# A minibinder at the helix-and-loop face of a response regulatory domain

A proline, set in a loop between a lysine and a phenylalanine, was the landmark of this site on a bacterial response regulatory domain-containing protein. Beside it lay a helical surface rich in leucine and methionine, bordered by aspartates. Every structure and binding change described here was predicted by a computational model, and none was observed in an experiment.

Target sequence: MASRSVRRKVLVVEDDEMLQELYRQLLEMLGYDSVVLGRAEEAIQALSTEAVDGVILDLVVPRETGLPVHEWIAQNRPELLRKTILASGDFTHPEIRSFTARHDVPKLVKPFGLADLSDILARLFGGPADPPGA

Starting binder, 65 residues: SERVRRLEGTVAQLAITLGDLIAAVPVPGPSAEEQAALAAKVAPTLRRAIRELEEEIRRERRRRQ

In silico complex, binder last:
């Protein structure tokens, strides 16, 4: 029986360019493909045209780059909701709290450690797929 | 202030990530050598970014005093 190994692909929405590059490097090291974008409209376009296995939304109030993407997922790709991680330094903020009251979503409290990121990805996806061959 | 809090959050995230890579915090997949290689690759850029952000935090605090 031939087994095809496909790496899990994670979309990340993060508006800080330094943190964007950090996400790319960390996800690659952990064995995931990634699409890392800074704006909600870019992320929505990517979700409309690409298959992704999960999403990390970095919530920066007052920019709200992640919340519009989550609303779009809820409306257009609801099967991804349980694989959509909200990353925030303050889940008590009224806008974020109101949003999470409507959705039971995985949360990543910033600042997070490498193990926290690895654990939540493994929990949601069962880990990265092995790459095909060597 | 809100700006200072955001800058501090970014500094904290960069610092924790770099520290975890240097210490080779155990995670499934990458070896300690792979984590160390990534740490070496990103450390100069991250240390510079942290320093610049810490100076911005100090500037913002001085403006408010």
């Amino acid at each position: 029986m031939a087994s095809r190994s496909v790496r899990r692909k994670v979309l990340v929405v993060e508006d800080d360019e330094m943190l964007q590059e950090l996400y790319r490097q960390l996800l690659e090291m952990l064995g995931y493909d990634s699409v890392v974008l800074g704006r909600a409209e870019e992320a929505i376009q990517a979700l409309s045209t690409e298959a992704v296995d999960g999403v990390i939304l970095d919530l920066v109030v007052p920019r709200e780059t992640g919340l519009p993407v989550h609303e779009w997922i809820a409306q257009n790709r609801p099967e991804l909701l349980r694989k959509t991680i909200l990353a925030s330094g303050d889940f008590t903020h009224p806008e974020i709290r109101s949003f999470t009251a409507r959705h039971d979503v995985p949360k990543l409290v910033k600042p997070f450690g490498l193990a926290d990121l690895s654990d939540i990805l493994a929990r949601l996806f069962g880990g990265p797929a092995d790459p095909p061959g060597a | 202030s809100e700006r200072v809090r955001r800058l501090e959050g970014t500094v904290a995230q960069l610092a924790i990530t770099l520290g975890d890579l240097i210490a080779a915090v155990p995670v499934p997949g990458p070896s300690a050598e792979e984590q160390a290689a990534l740490a070496a690759k990103v450390a100069p850029t991250l240390r510079r970014a942290i320093r610049e952000l810490e100076e911005e935090i100090r500037r913002e605090r001085r403006r408010r005093q």

The binder's first helix ran past target L19, L22 and P111. Its connecting loop lay against target L114, A115 and S118, and its second helix returned along target M29, Q25 and M18. Each round made substitutions in the parent, meaning the best design up to that point.

## The middle of helix 1 and its surroundings

In round 1, T17→I/Q35→M likely favored complex formation. In helix 1, I17 kept the threonine's contacts with target L22 and L26 and also reached G113. In helix 2, Q35 had rested on target M29, whereas M35 only grazed it and L114. Removing a hydroxyl from among leucines was a plausible benefit, although neither substitution was tested alone. Both were carried forward.

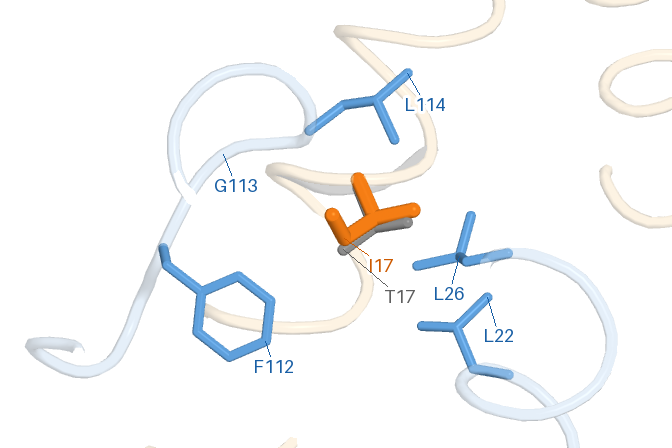
T17→I beside target L22, L26 and G113, with the old side chain gray, the new one orange and target residues blue. In every panel, a dashed line is a polar contact in that particular model; the discussion ignores those that don't recur across predictions.

When round 2 made T10→W/I16→Y, predicted binding fell sharply. Both helix 1 positions extended their reach: W10 added target D16 to L19, and Y16 added target F112 and G113 to P111. However, binder L21, P30 and L38 lost contact with target L26, L30 and Q25, respectively. The large rings may have shifted the binder's seating, and the parent stayed.

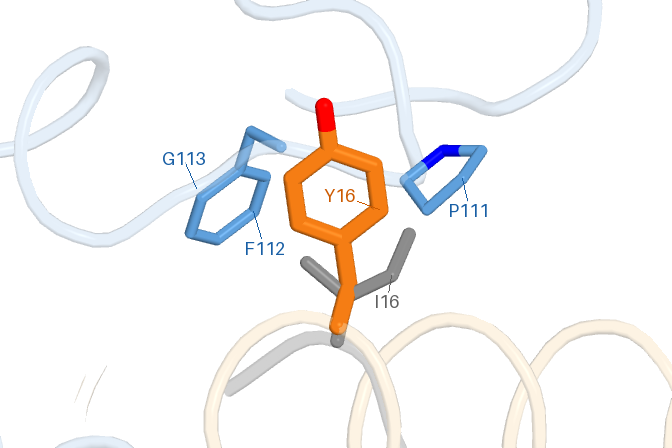
I16→Y beside target P111, F112 and G113.

Round 3, V27→Q/A49→F, was computed to be far worse than the parent. The loop's V27 had nestled against target L114, A115 and S118, but glutamine found no lasting partner. On helix 2, F49 kept target M18 and added E21. Losing the loop's nonpolar contact may have outweighed that addition, and the pair was dropped.

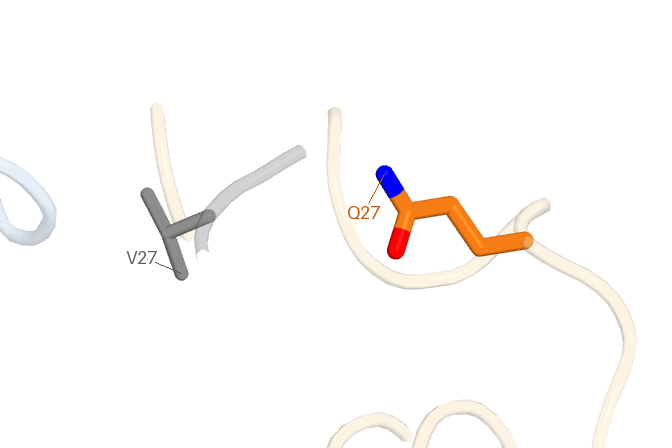
V27→Q, with the old binder laid onto the new pose and no target residue near enough to draw.

In round 4, I16→R/L18→A was a predicted gain for binding. I16 had simply leaned on target P111. R16 hydrogen-bonded to that proline's backbone, lay along target F112 and G113, and formed a salt bridge with D116. Arginine's long stem and charged tip seemed suited to a loop with an acid nearby. Binder position 18 had no persistent contact before or after, though an indirect contribution remained possible. Elsewhere, binder T10 gained a hydrogen bond to target D16. This design became the parent.

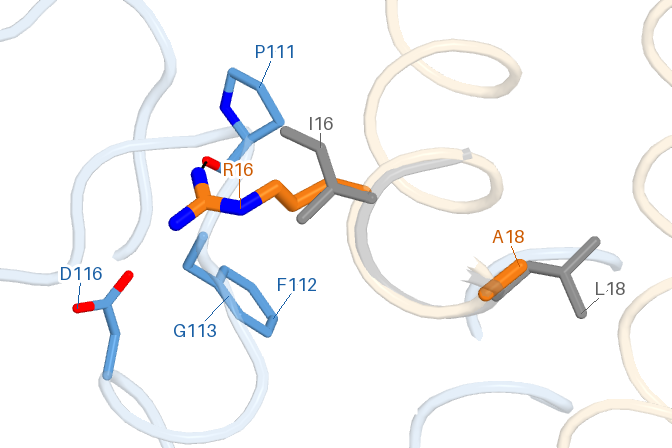
I16→R/L18→A with target P111, F112, G113 and D116.

## The hydrophobic face and its edges

With L14→R/V25→L in round 5, the binder likely ranked far below the parent. L14 in helix 1 had sat against target L19 and L22, while V25 in the loop only brushed target L114 and A115. The variant could not be placed reliably on the target, so its contacts were unknown. The cost of burying a charge among leucines was one possible cause, and the parent was kept.

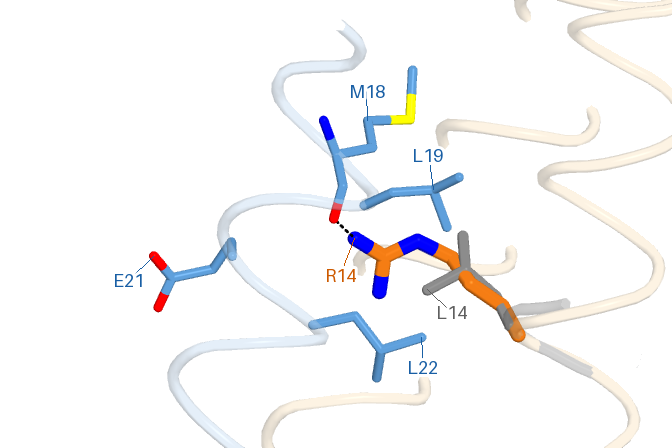
L14→R with target M18, L19, E21 and L22.

In round 6, L38→Y/R48→Q likely disfavored complex formation. L38 in helix 2 had fitted against target Q25, L26 and M29. Tyrosine made hydrogen bonds to target Q25 and the L26 backbone but gave up the packing against L26, while Q48 lost the arginine's contact with target M18. The new polar bonds apparently did not repay the lost packing, and neither change was retained.

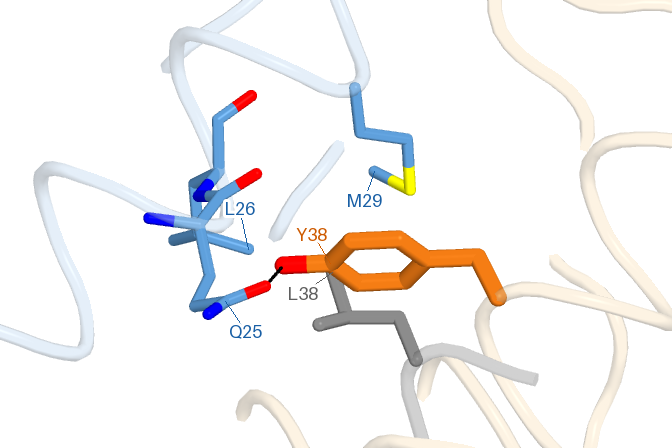
L38→Y beside target Q25, L26 and M29.

Against the parent, round 7's R6→Q/M35→T came out far worse in the prediction. R6, early in helix 1, had formed a salt bridge with target D15 and touched V60. Neutral glutamine kept only the V60 contact. T35 settled against target M29, which the methionine had only skimmed, so the missing charge pair seemed the likelier cause. The parent stood.

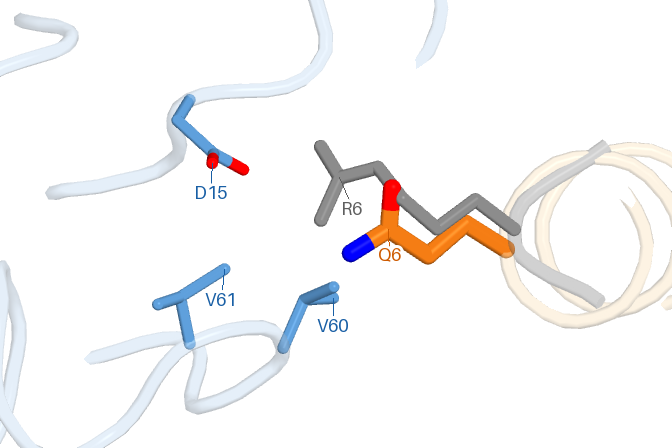
R6→Q near target D15, V60 and V61.

Once round 8 introduced V27→W/E52→D, modelled binding dropped steeply. W27 retained target L114, A115 and S118 and added L30, while binder position 52 remained at the fringe of target M18. Binder P30 lost target L30, however, and binder L38 lost target L26. The bulky ring may have gained its contact at the expense of other residues, and the pair was discarded.

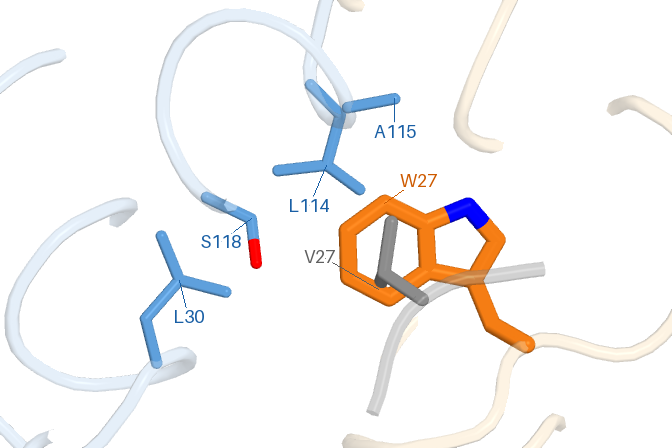
V27→W with target L30, L114, A115 and S118, the old binder laid onto the new pose.

In round 9, P30→L/A49→N was a predicted loss for binding. The new loop leucine met target M29 and L30 as proline had, and N49 stayed on target M18, so the direct contacts did not explain the result. Proline may have helped shape the loop, or a polar amide may have suited the methionine poorly. The parent was unchanged.

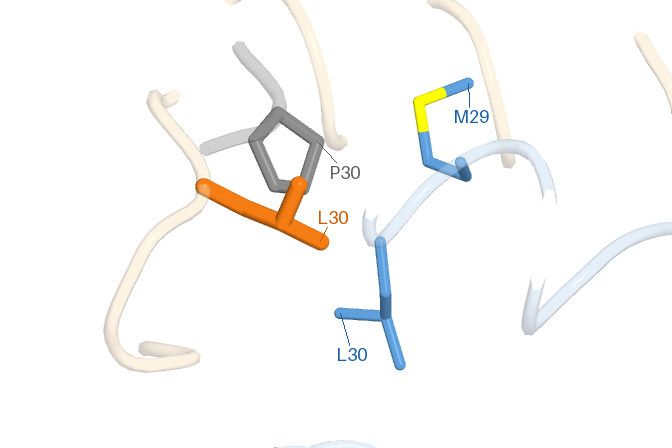
P30→L beside target M29 and L30.

With Q13→L/A49→R in round 10, the binder likely placed far beneath the parent. In helix 1, L13 preserved the contacts with target L19, P111 and F112 and added K110, but could not reproduce glutamine's hydrogen bond to the F112 backbone. R49 formed a salt bridge with target D16, while binder T10 lost its hydrogen bond to that aspartate. Either missing bond could have mattered, and the pair was set aside.

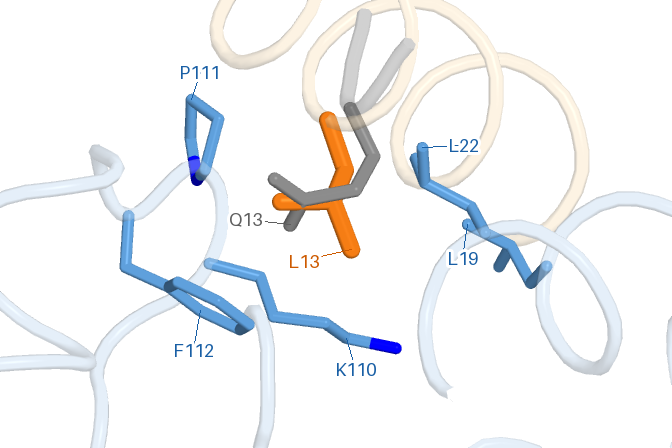
Q13→L among target L19, L22, K110, P111 and F112.

In round 11, P30→I/L38→V likely disfavored complex formation strongly. I30 kept the proline's partners, target M29 and L30, but the shorter V38 held only target M29, letting go of Q25 and L26. Reduced reach, altered loop geometry or both could have been responsible. The parent remained.

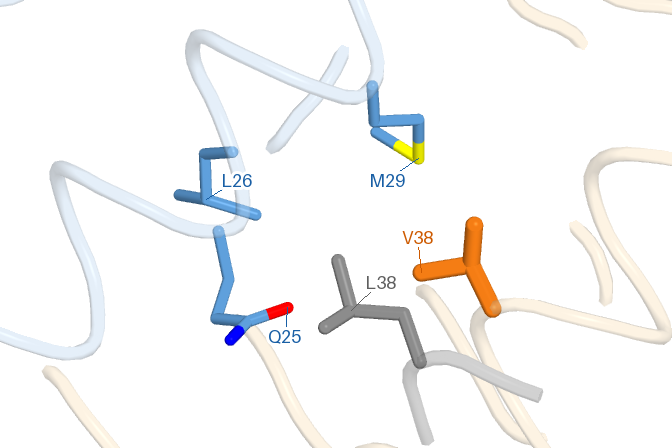
L38→V beside target Q25, L26 and M29.

## Along the target's proline loop

When round 12 made R16→V/I17→V, predicted binding stayed about level. V16 touched only target P111, without the backbone hydrogen bond or the D116 salt bridge. V17 kept target L22 and L26 but lost F112, G113 and L114, which I17 reached in this parent. These contacts therefore looked dispensable, despite their appealing chemistry. Without a clear gain, the parent was kept.

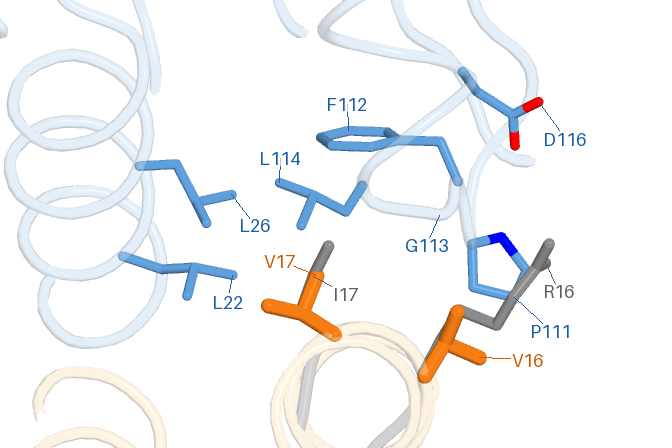
R16→V/I17→V with target L22, L26, P111, F112 and D116.

Round 13, R16→T/T45→S, was computed to be roughly equivalent to the parent. T16 only skimmed target P111, F112 and G113, and S45 in helix 2 had a fainter contact with target M18 than threonine had. The arginine's polar bonds may have added little because water competes for such partners. Neither substitution was adopted.

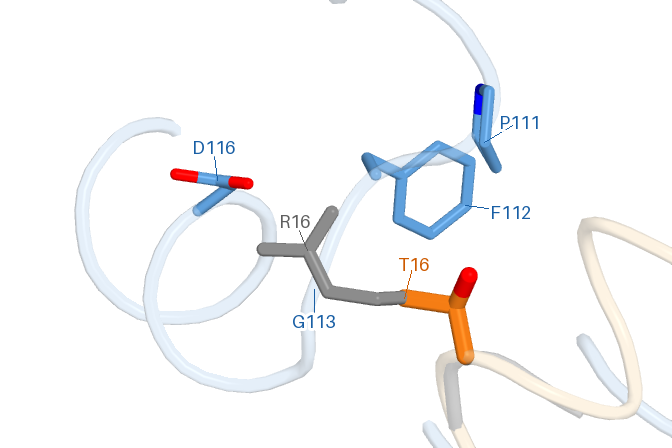
R16→T near target P111, F112, G113 and D116.

In round 14, R16→T/K41→E was approximately binding-neutral in the model. T16 again gave up the arginine's bonds, while E41 in helix 2 hydrogen-bonded to target Q25, which lysine had scarcely reached. Compensation was possible, but threonine had already been tolerated without this new bond. The parent carried on.

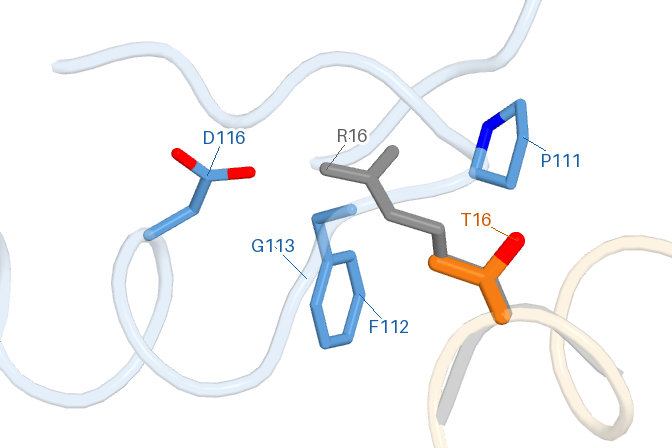
R16→T alongside target P111, F112, G113 and D116.

## Both binder helices and the connecting loop

With R6→Q/L38→A in round 15, the binder likely ranked far below the parent. Q6 again lacked the salt bridge to target D15, and A38, like valine, kept target M29 but not Q25 or L26. Both losses echoed earlier rounds, though their shares could not be separated. The pair was dropped.

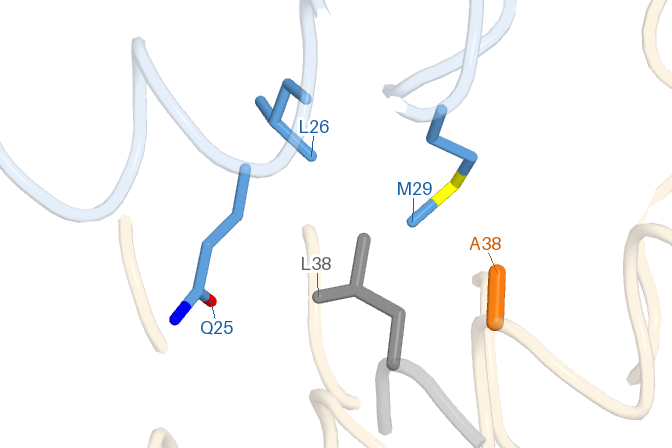
L38→A beside target Q25, L26 and M29.

In round 16, L21→Y/V27→M likely worked strongly against complex formation. L21 in helix 1 had rested on target M29, whereas tyrosine had no stable contact. M27 kept target L114 and A115 but lost S118, and binder I17 and D20 no longer packed against target L114. The larger side chains may have unsettled this end of the interface, and the parent stayed.

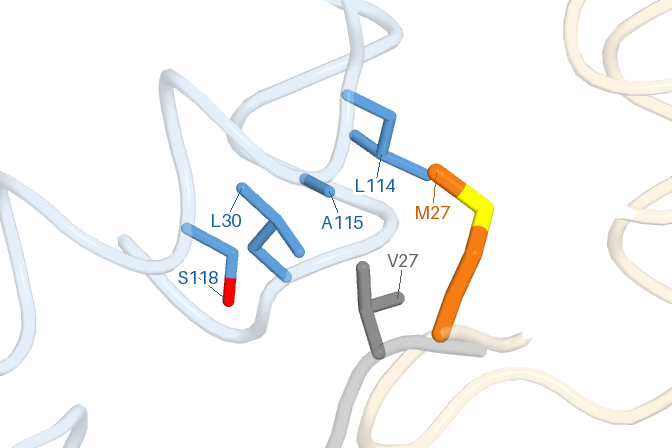
V27→M with target L30, L114, A115 and S118.

When round 17 made L14→A/V27→W, expected binding went down sharply. A14 lost target L19 and only grazed L22, probably leaving hydrophobic surface poorly covered. W27 this time held none of the valine's contacts, suggesting that tryptophan had no dependable fit there. Neither change was kept.

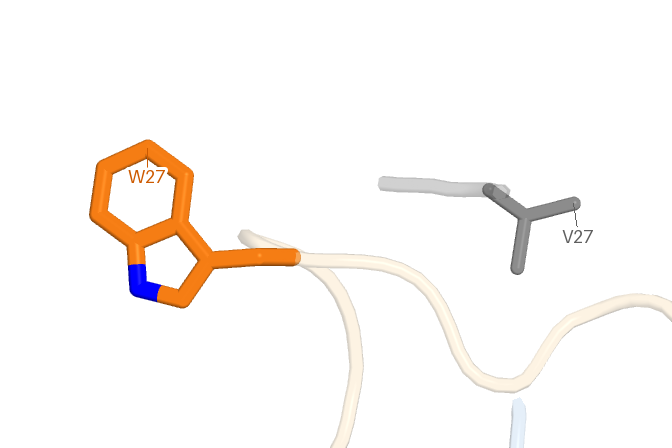
V27→W, with the old binder laid onto the new pose and no target residue within drawing range.

In round 18, I17→V/E52→A was predicted to be about neutral for binding. V17 again kept target L22 and L26 while giving up F112, G113 and L114. A52 lost only a glancing contact with target M18. Covering the target leucines appeared sufficient at binder position 17, and the parent was retained.

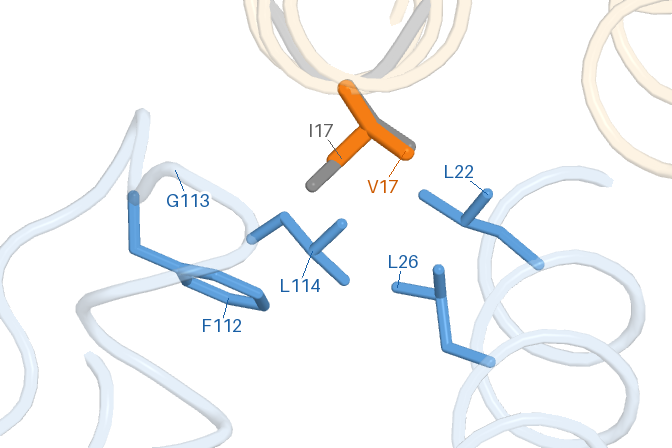
I17→V among target L22, L26, F112, G113 and L114.

## The whole interface

The best design overall came from round 4 and carried I16→R/T17→I/L18→A/Q35→M. It was predicted to bind far better than the starting design, with a confidently modelled interface.

Final binder: SERVRRLEGTVAQLARIAGDLIAAVPVPGPSAEEMAALAAKVAPTLRRAIRELEEEIRRERRRRQ

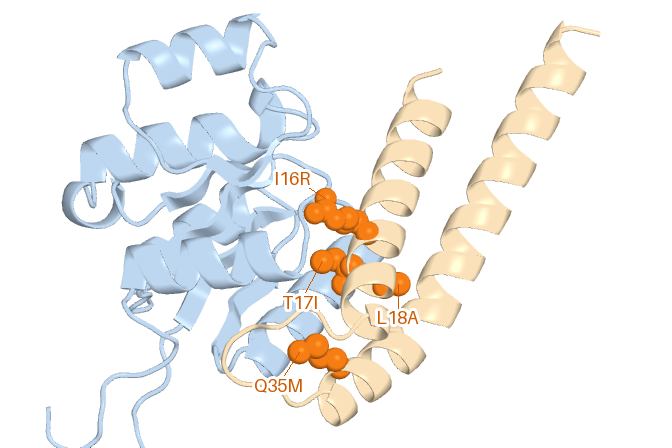
The final complex, with the target pale blue, the binder pale orange and side chains that differ from the start as orange spheres.

Because substitutions came in pairs, the preferences of single positions remained inferences. On helix 1, the predictions favored leucine at 14 and isoleucine or valine at 17, covering target L19, L22 and L26, with binder L21 against target M29. Around these they favored well-placed polar groups: binder R6 paired with target D15, binder T10 bonded to target D16, and binder Q13 bonded to the target F112 backbone. They also favored compact V27 and rigid P30 in the binder loop, and a leucine at 38 spanning target Q25, L26 and M29.

Binder position 16 accepted arginine, valine or threonine, and positions 41, 45 and 52 tolerated the changes tried in otherwise similar-ranking designs. The predictions favored avoiding charge or truncation at binder position 14, shorter side chains at 38, polar or longer ones at 27, and large rings at 10, 21, 27 and 38, even where they offered new contacts.